# Substitutions in an antibody Fv against a Nitrospira anti-sigma factor antagonist

The binder covers a surface of the Nitrospira anti-sigma factor antagonist formed by helices and their adjoining loops. Leucine, isoleucine and phenylalanine side chains make a hydrophobic patch, bordered by acidic, basic and polar residues.

Target: MLTVEASPDGTTLTFKPVGRFDGKIYQEFQDAYQRSAEPTSHYMVDFGRIDYIDSSGLGMLLKLRERAGGSKTRVHLANCSSEIKKILRIANFHSLFTVA

Starting design: VH: QVQLQESGPGLVKPSETLSLTCTVSGYSKPGIITWGWIRQPPGKGLEWIGSILVGVRTNYNPSLKTRVTISVDTSKNQFSLKLSSVTAADTAVYYCAREEHLLSSEEKGIIDAFEIWGQGTMVTVSS VL: QSALTQPPSASGSPGQSVTISCTGTSSEIGGYDYVSWYQQHPGKAPKLMIYEVSKRPSGVPDRFSGSKSGNTASLTVSGLQAEDEADYYCSSYDINRNVVFGGGTKLTVL

Backbone model:
Amino acid sequence: MLTVEASPDGTTLTFKPVGRFDGKIYQEFQDAYQRSAEPTSHYMVDFGRIDYIDSSGLGMLLKLRERAGGSKTRVHLANCSSEIKKILRIANFHSLFTVA
Amino acid sequence: QVQLQESGPGLVKPSETLSLTCTVSGYSKPGIITWGWIRQPPGKGLEWIGSILVGVRTNYNPSLKTRVTISVDTSKNQFSLKLSSVTAADTAVYYCAREEHLLSSEEKGIIDAFEIWGQGTMVTVSS
Amino acid sequence: QSALTQPPSASGSPGQSVTISCTGTSSEIGGYDYVSWYQQHPGKAPKLMIYEVSKRPSGVPDRFSGSKSGNTASLTVSGLQAEDEADYYCSSYDINRNVVFGGGTKLTVL
């Protein structure tokens, strides 16, 4: 399940997935950031309710980064558990994303 | 259950390309998998060649980076190495190996190390 | 390029304990918990004995233990047995997730 929220000023798009961050939500995830013709200034993916991620999920984050113009300061991965942070480190994503 | 087997020519001529395939058999759990090639010259230590996490990252040993290509064919469960312009210094036992980053409610933690290794294959570079 | 530093050899008698050191940089060892240890018998592939400094994969006996202090990691083999005679390699990652191995330590059981 995926909830997507735009900030009141339109500068941030926040993704709030629940449970699994994998290929099953790929189309919904992509549609959400492609809905507007232009990318927003910032993207946030809230991992606070995620307990699973796989290589498809990692690929989805890379696609979002590409949408944001390849900037590591425009895509924030928030509320990551210690296990999610370990996966992100294994993927070398601390050099590609802002991780919290 | 997962088994890795290296295959390819045991003898390669200088200046040619060394080409190896790692074939995977047995049950492979879903998740995140990093594939690696490691070599060991006779009587010497282990040297990492490169690693790939499919769709995410590829890393090469900086000392080999200009000559090495690694790739995965997921339809054939095959992991490949090409090393160009070989010399006698490339004579070694070549291992494929993998890290399984198991993220499951039933499993312990994530293992960030090469847990599964092939048996190795000797490649000699000689005229 | 960068290699982790290990003593080339170590020895002990059956039942004793032996510690093998592995020294690197803060980006390889001191600042992170990436260190792994591999055992290799002659003619065989390496076997993972320790990962994340001190964790054992399933099937590795608890007489194999790992630790670190500063930029030096250690593998301790207690209760030495004849089958522990092998080469031991430490490994870690650099800042870019490139793998770095130590030069190896030949452990002899006297």
């Amino acid at each position: 399940m995926l909830t997507v929220e735009a900030s009141p000023d339109g500068t941030t798009l926040t993704f709030k997935p629940v449970g699994r961050f994998d290929g099953k939500i790929y189309q919904e995830f992509q549609d959400a950031y492609q809905r507007s013709a232009e990318p927003t200034s910032h993207y946030m993916v809230d991992f606070g309710r995620i307990d699973y991620i796989d290589s498809s999920g990692l690929g989805m984050l890379l696609k979002l980064r590409e949408r944001a113009g390849g900037s590591k300061t425009r895509v924030h991965l928030a509320n990551c558990s210690s296990e999610i942070k370990k996966i992100l480190r294994i993927a070398n994503f601390h050099s590609l994303f802002t991780v919290a | 259950q997962v088994q890795l087997q290296e295959s390819g020519p045991g003898l390669v001529k200088p200046s040619e390309t060394l080409s190896l395939t790692c074939t995977v058999s047995g049950y492979s759990k879903p998740g995140i998998i990093t594939w690696g090639w490691i070599r060991q010259p006779p009587g010497k230590g282990l040297e990492w060649i490169g690693s790939i996490l499919v769709g995410v990252r590829t890393n090469y040993n900086p000392s080999l980076k200009t000559r090495v290509t690694i790739s995965v064919d997921t339809s054939k469960n095959q992991f490949s190495l090409k090393l160009s312009s070989v010399t006698a210094a490339d004579t070694a036992v070549y291992y494929c190996a993998r890290e399984e980053h198991l993220l499951s409610s039933e499993e312990k933690g994530i293992i960030d190390a090469f847990e599964i290794w092939g048996q190795g294959t000797m490649v000699t570079v000689s005229s | 390029q960068s290699a982790l530093t290990q003593p080339p050899s170590a020895s002990g008698s059956p039942g004793q304990s032996v510690t093998i050191s592995c020294t690197g940089t803060s980006s390889e060892i001191g600042g992170y918990d990436y260190v792994s240890w591999y055992q290799q018998h002659p003619g065989k592939a390496p076997k993972l004995m320790i990962y994340e400094v001190s964790k054992r994969p399933s099937g590795v006996p608890d007489r194999f233990s790992g630790s670190k202090s500063g930029n030096t990691a250690s593998l301790t083999v207690s209760g030495l047995q004849a089958e522990d005679e092998a080469d031991y390699y430490c490994s870690s990652y650099d800042i870019n997730r490139n793998v770095v191995f130590g030069g190896g330590t030949k452990l002899t059981v006297l």

Numbering is sequential along each chain. Binder residues carry the prefix VH or VL, and all others belong to the target. Every structure and every effect on binding here is computed, and none is measured.

At the start, VH I32 and VH V56 cover the patch around target L58, while CDR-H3 lies across Y52, E83, K86, I87 and I90. VL meets the basic edge at K86 and R89.

## 1. VH R57F

With VH R57F, the variant ranks far lower than the starting design, which remains the running best. In CDR-H2, the arginine hydrogen-bonds to the backbone of target I90 and rests against A91. Phenylalanine cannot donate that bond, a plausible cause of the loss, although the modelled complex is too uncertain to show its contacts.

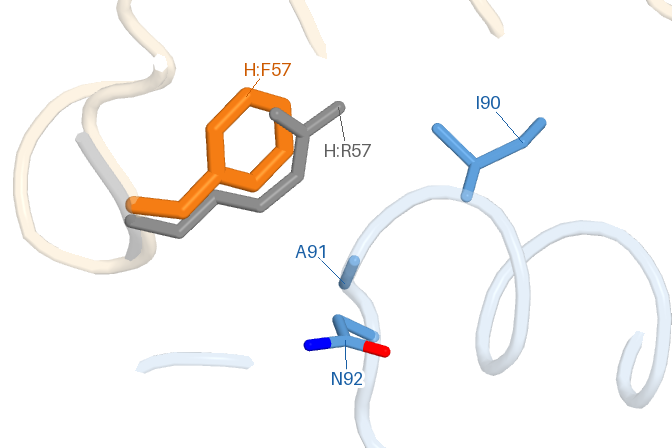
VH R57F near target I90, A91 and N92, with the old side chain gray, the new one orange and target residues blue. The close-ups each come from a single predicted structure, whose polar contacts are dashed; the text goes by what most predictions agree on, which may be fewer bonds.

## 2. VL R97K

VL R97K gives a large predicted loss and is dropped. The CDR-L3 arginine lies against target R89, I90 and N92, despite sharing the charge of R89. Lysine keeps that charge, yet the variant cannot be placed reliably. The broad, flat guanidinium group may matter more than charge alone.

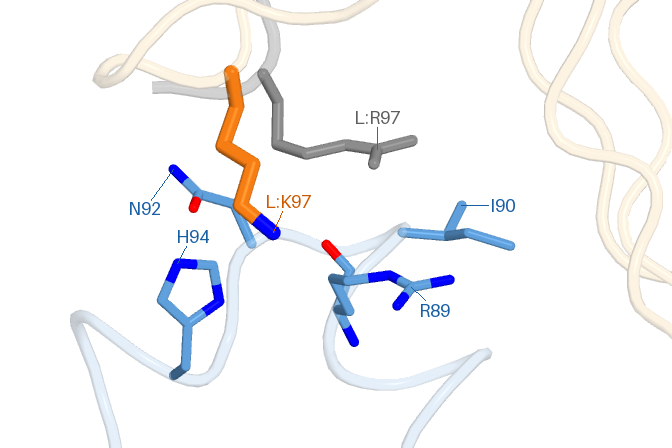
VL R97K, overlaid on the earlier pose, with target R89, I90, N92 and H94.

## 3. VH G31A, VH V56E and VL N96R

Together, VH G31A, VH V56E and VL N96R are strongly disfavored by the calculation, and none is kept. VH G31 and VL N96 only graze the target, whereas VH V56 sits against L58, A91 and F93. No dependable arrangement emerges for the variant. A carboxylate on that hydrophobic patch is a likely cost, but its effect is not isolated.

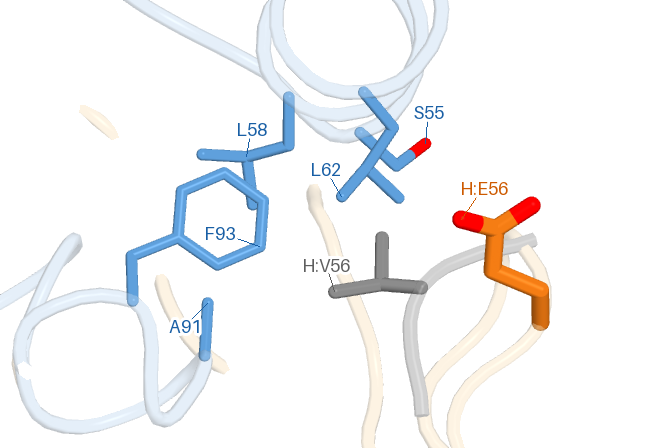
VH V56E, overlaid on the earlier pose, with target L58, A91 and F93.

## 4. VH V56R, VH L103Y and VL N96S

Predicted binding is greatly reduced by VH V56R, VH L103Y and VL N96S, so the starting design stands. A charge again replaces the valine facing target L58 and F93, and a bulkier ring replaces the leucine touching Y52 and E83. The new contacts are unresolved. Losses with either charge are consistent with a nonpolar preference at VH 56, though both variants carry other changes.

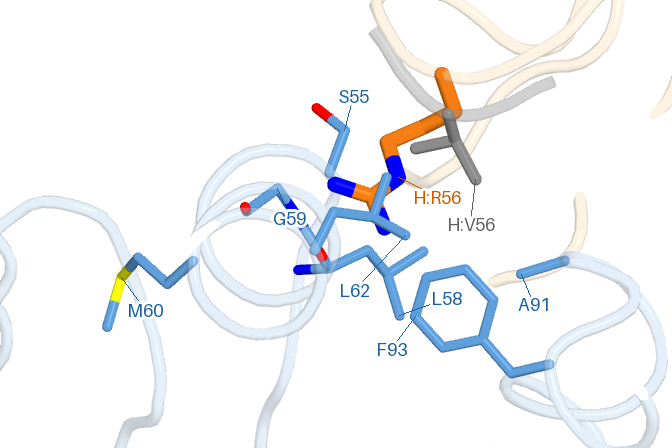
VH V56R, overlaid on the earlier pose, with target L58, L62, A91 and F93.

## 5. VH G31T

VH G31T ranks higher and becomes the running best. The CDR-H1 glycine only brushes target Y52, D54 and S55. Threonine settles against Y52 and D54 and hydrogen-bonds to the backbone of I53, while its own backbone bonds to that of S55. A small side chain offering both a methyl and a hydroxyl appears well matched to this partly polar loop.

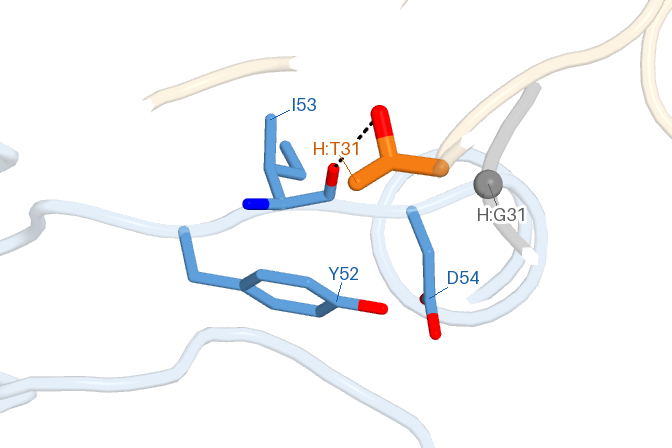
VH G31T beside target Y52, I53 and D54.

## 6. VH T31S, VL E52M and VL R97I

The combination of VH T31S, VL E52M and VL R97I is computed to be unfavorable and is set aside. Serine retains only glancing contact with target Y52 and S55, suggesting that a hydroxyl alone is insufficient. Methionine gives up the salt bridge to K86, while isoleucine lies against R89, I90 and N92. Contacts also shift elsewhere: VH D112 leaves I90 and pairs with K86. The lost threonine contacts and the lost VL salt bridge could both contribute.

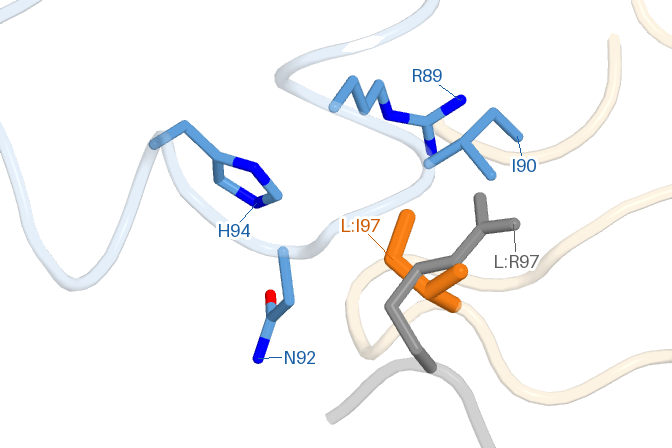
VL R97I among target R89, I90, N92 and H94.

## 7. VH I32L

VH I32L ranks lower than the running best, so isoleucine stays. Both isomers touch target D54, L58 and I87, and leucine also reaches S55. Nearby, VH L53 gains packing with I90 and A91 as VH V56 loses A91. These contacts do not clearly explain the loss, though the branching of isoleucine may fit the site better.

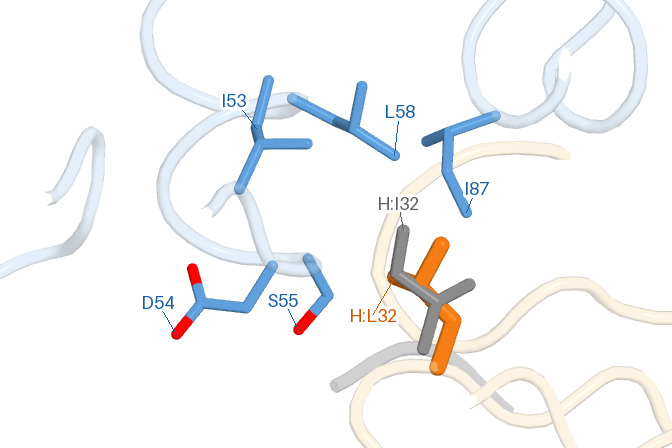
VH I32L with target D54, S55, L58 and I87.

## 8. VH S104T

VH S104T brings a predicted gain and joins VH G31T in the running best. The CDR-H3 serine scarcely reaches target D51, whereas threonine packs against Y52. The added methyl probably gives the aromatic ring a nonpolar partner without sacrificing the hydroxyl.

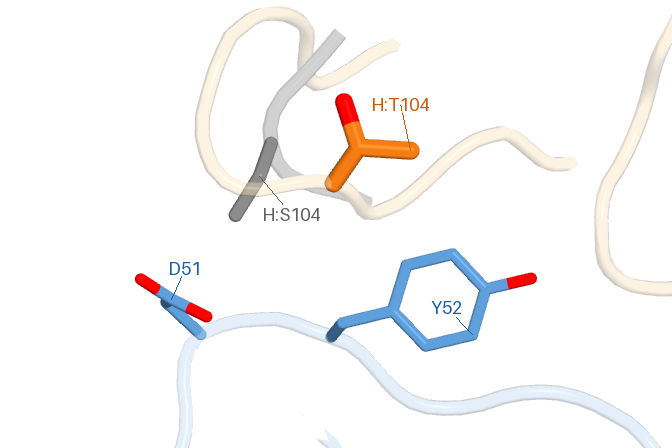
VH S104T beside target D51 and Y52.

## 9. VH V54I, VH D112E and VL R97L

The variant with VH V54I, VH D112E and VL R97L ranks far lower and is discarded. Beforehand, VH V54 skims target S55, VH D112 rests on I90, and VL R97 meets R89 and N92. Afterward, the binder has no reliable placement. Removal of the arginine is a suspect given variant 2, but either lengthened VH side chain could also interfere.

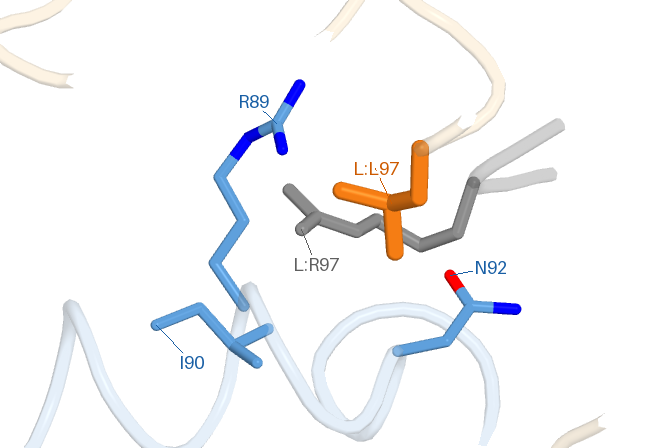
VL R97L near target R89, I90 and N92.

## 10. VH S105R

VH S105R leaves predicted binding essentially unchanged and is not adopted. Serine already touches target D51 and shares a backbone-to-backbone hydrogen bond with it. Arginine preserves both and adds a salt bridge. The cost of desolvating and ordering a long charged side chain may cancel that attraction.

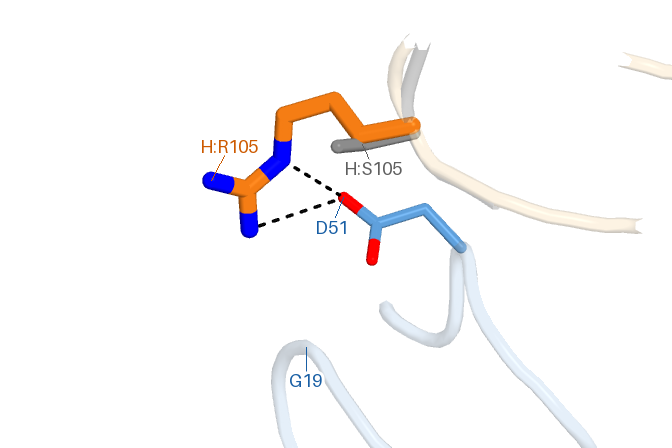
VH S105R with target G19 and D51.

## 11. VH R57Y, VL Y34G and VL R97V

VH R57Y, VL Y34G and VL R97V produce a large predicted loss, leaving the running best as it is. They remove the arginine bonded to the target I90 backbone, the ring against R89, and the arginine against R89 and N92. The resulting geometry is uncertain. Each arginine is sensitive to replacement alone, so either or both may be responsible.

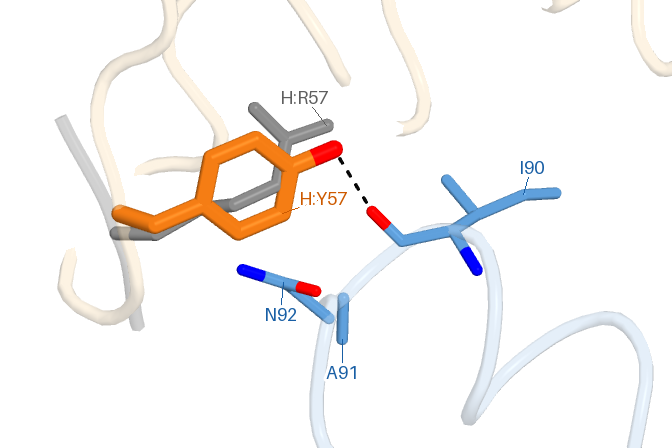
VH R57Y near target I90, A91 and N92.

## 12. VL N96S

VL N96S ranks about level with the running best, which keeps its asparagine. With either residue, this CDR-L3 position hydrogen-bonds to target N92 through its backbone. That probably explains why the change of side chain matters little.

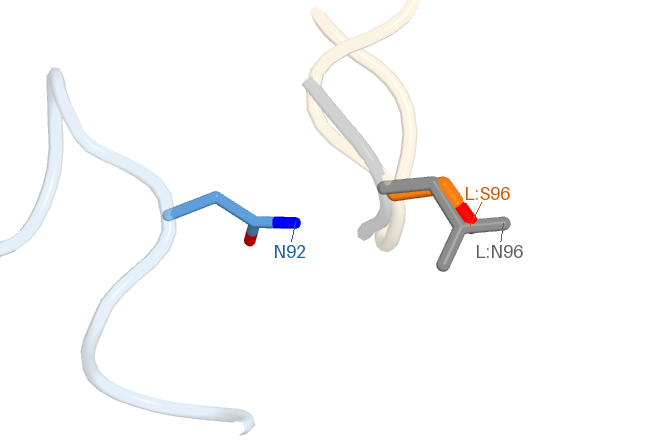
VL N96S beside target N92.

## 13. VH K108R

VH K108R is strongly disfavored by the calculation, and the running best is retained. The CDR-H3 lysine lies against target E83, but arginine here finds no consistent partner. VH T31 also loses its hydrogen bonds to I53 and S55, and VH H101 loses contact with I87. This spread suggests a shift in how the binder sits, despite the conserved charge.

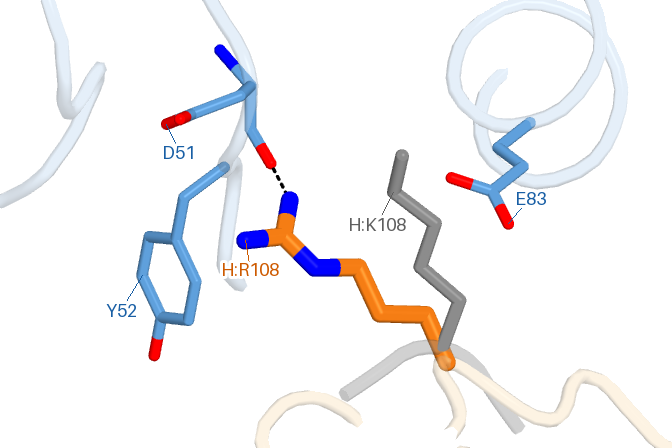
VH K108R with target D51, Y52 and E83.

## 14. VH L53N

With VH L53N, predicted binding is sharply reduced, so leucine stays. This CDR-H2 residue makes only light contact with target S55, I90 and A91, and the asparagine variant yields no trustworthy complex. Such light contact does not explain so large an effect. Leucine may support the loop or help shield the hydrophobic patch from water.

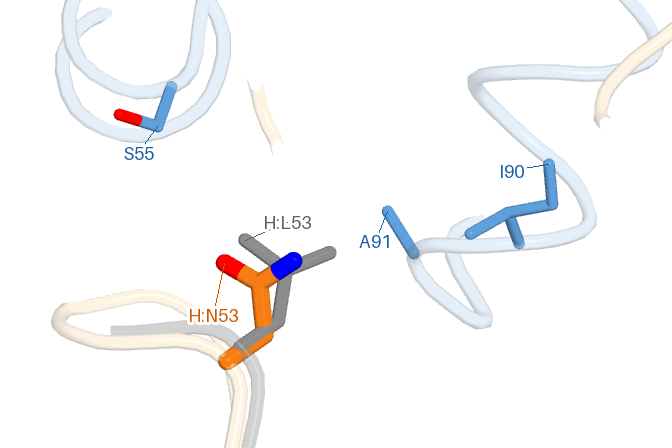
VH L53N, overlaid on the earlier pose, with target S55, I90 and A91.

## 15. VH K108Y, VH I110L and VL R97L

Combining VH K108Y, VH I110L and VL R97L is computed to be highly unfavorable, and none is carried forward. The original residues cover a long stretch of the target: VH K108 at E83, VH I110 across E83, K86 and I87, and VL R97 at R89 and N92. Their replacements cannot be located with confidence. Altered CDR-H3 packing and the missing VL arginine are both plausible causes.

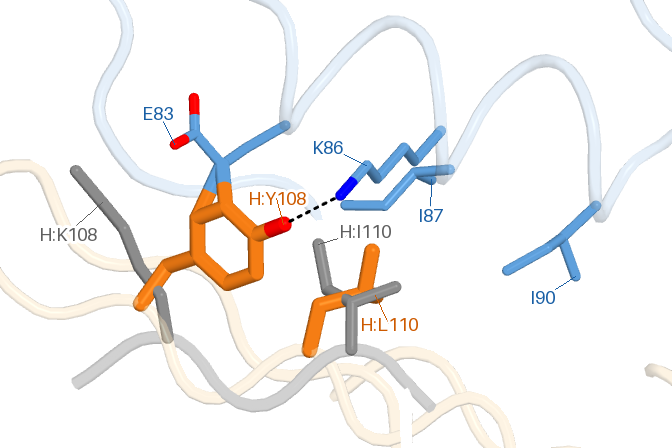
VH I110L and VH K108Y with target E83, K86, I87 and I90.

## 16. VH T34I, VH K108R and VL Y34D

With VH T34I, VH K108R and VL Y34D, predicted binding is improved, and all three enter the running best. VH 34 only grazes target I90 before and after. VH R108 keeps the packing against E83 and adds a salt bridge, while VL D34 replaces ring packing on R89 with another salt bridge. Elsewhere, VL R97 comes close to the like charge of R89, and VH V56 loses A91.

Charge complementarity is a plausible source of the gain, but no single substitution can be credited. VH K108R alone gives a large predicted loss in variant 13, so its ability to pair with E83 seems to depend on the accompanying changes.

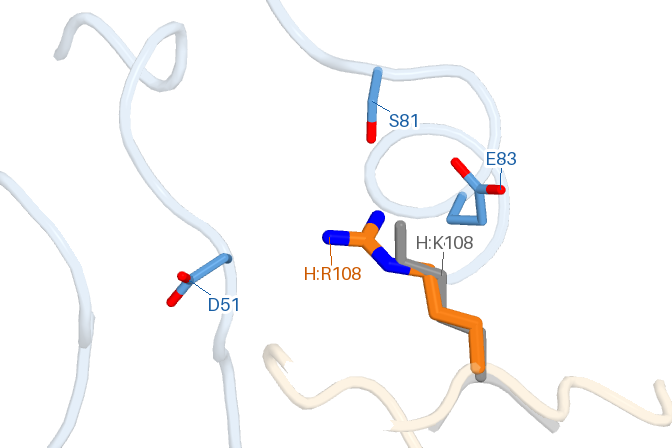
VH K108R with target D51, S81 and E83.

## 17. VH V54I, VH H101F and VH S105R

The variant carrying VH V54I, VH H101F and VH S105R ranks lower and is not kept. VH 54 still just skims target S55. Phenylalanine retains the histidine's contact with I90 but loses I87, and arginine gains a salt bridge to D51 while the backbone hydrogen bond disappears. VH T31 also loses its bond to I53, and packing is lost between VH I32 and L58 and between VH L103 and I53. Since VH S105R is neutral alone on an earlier design, the larger ring is a reasonable suspect, though it is not tested separately.

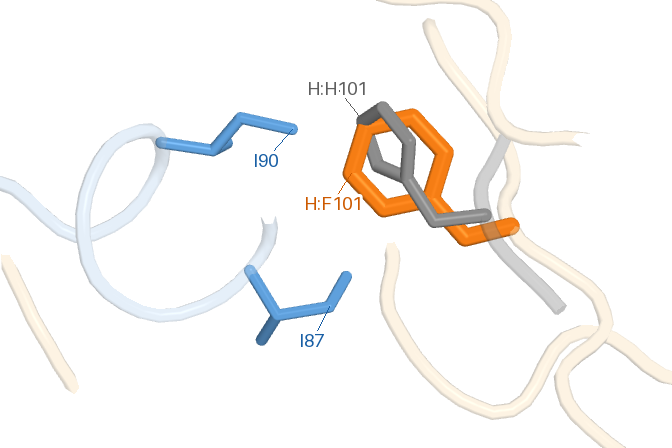
VH H101F beside target I87 and I90.

## The final design and what the target wants

Variant 16 is the overall best, ranking far higher than the start with a confidently predicted interface. It carries VH G31T, VH T34I, VH S104T, VH K108R and VL Y34D.

Final design: VH: QVQLQESGPGLVKPSETLSLTCTVSGYSKPTIIIWGWIRQPPGKGLEWIGSILVGVRTNYNPSLKTRVTISVDTSKNQFSLKLSSVTAADTAVYYCAREEHLLTSEERGIIDAFEIWGQGTMVTVSS VL: QSALTQPPSASGSPGQSVTISCTGTSSEIGGYDDVSWYQQHPGKAPKLMIYEVSKRPSGVPDRFSGSKSGNTASLTVSGLQAEDEADYYCSSYDINRNVVFGGGTKLTVL

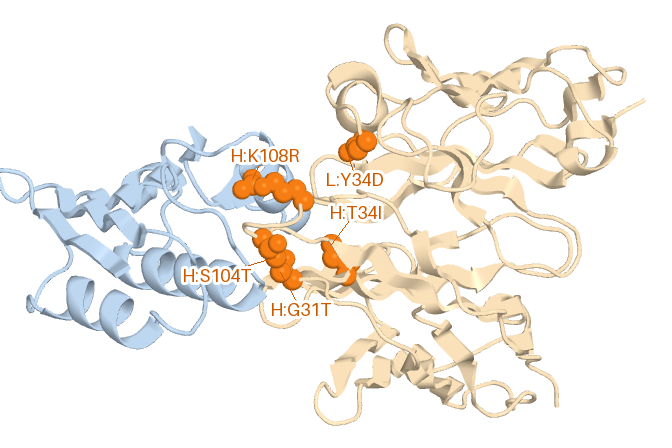
The final complex, with the target pale blue, the binder pale orange and side chains that differ from the start as orange spheres.

The predictions favor aliphatic side chains over the hydrophobic patch of target L58, I87, A91 and F93, supplied by VH I32, VH L53, VH V56 and VH I110. VH H101 and VH L103 extend this packing. Along the loop from target D51 to D54, they favor threonines at VH 31 and VH 104, the only substitutions with individually isolated gains. Both pack against Y52, and VH T31 also bonds to the I53 backbone.

At the rim, the calculation favors arginine at VH 57 for the I90 backbone and at VL 97 beside N92. The best design also matches charges, with VL E52 facing K86, VL D34 facing R89 and VH R108 facing E83. The last two are supported only as a set with VH T34I.

The predictions argue against replacing VH R57 or VL R97, making VH 53 polar or, less certainly, putting a charge at VH 56. Even conservative exchanges such as VH I32L can cost predicted binding, and an extra salt bridge to D51 brings no computed benefit by itself.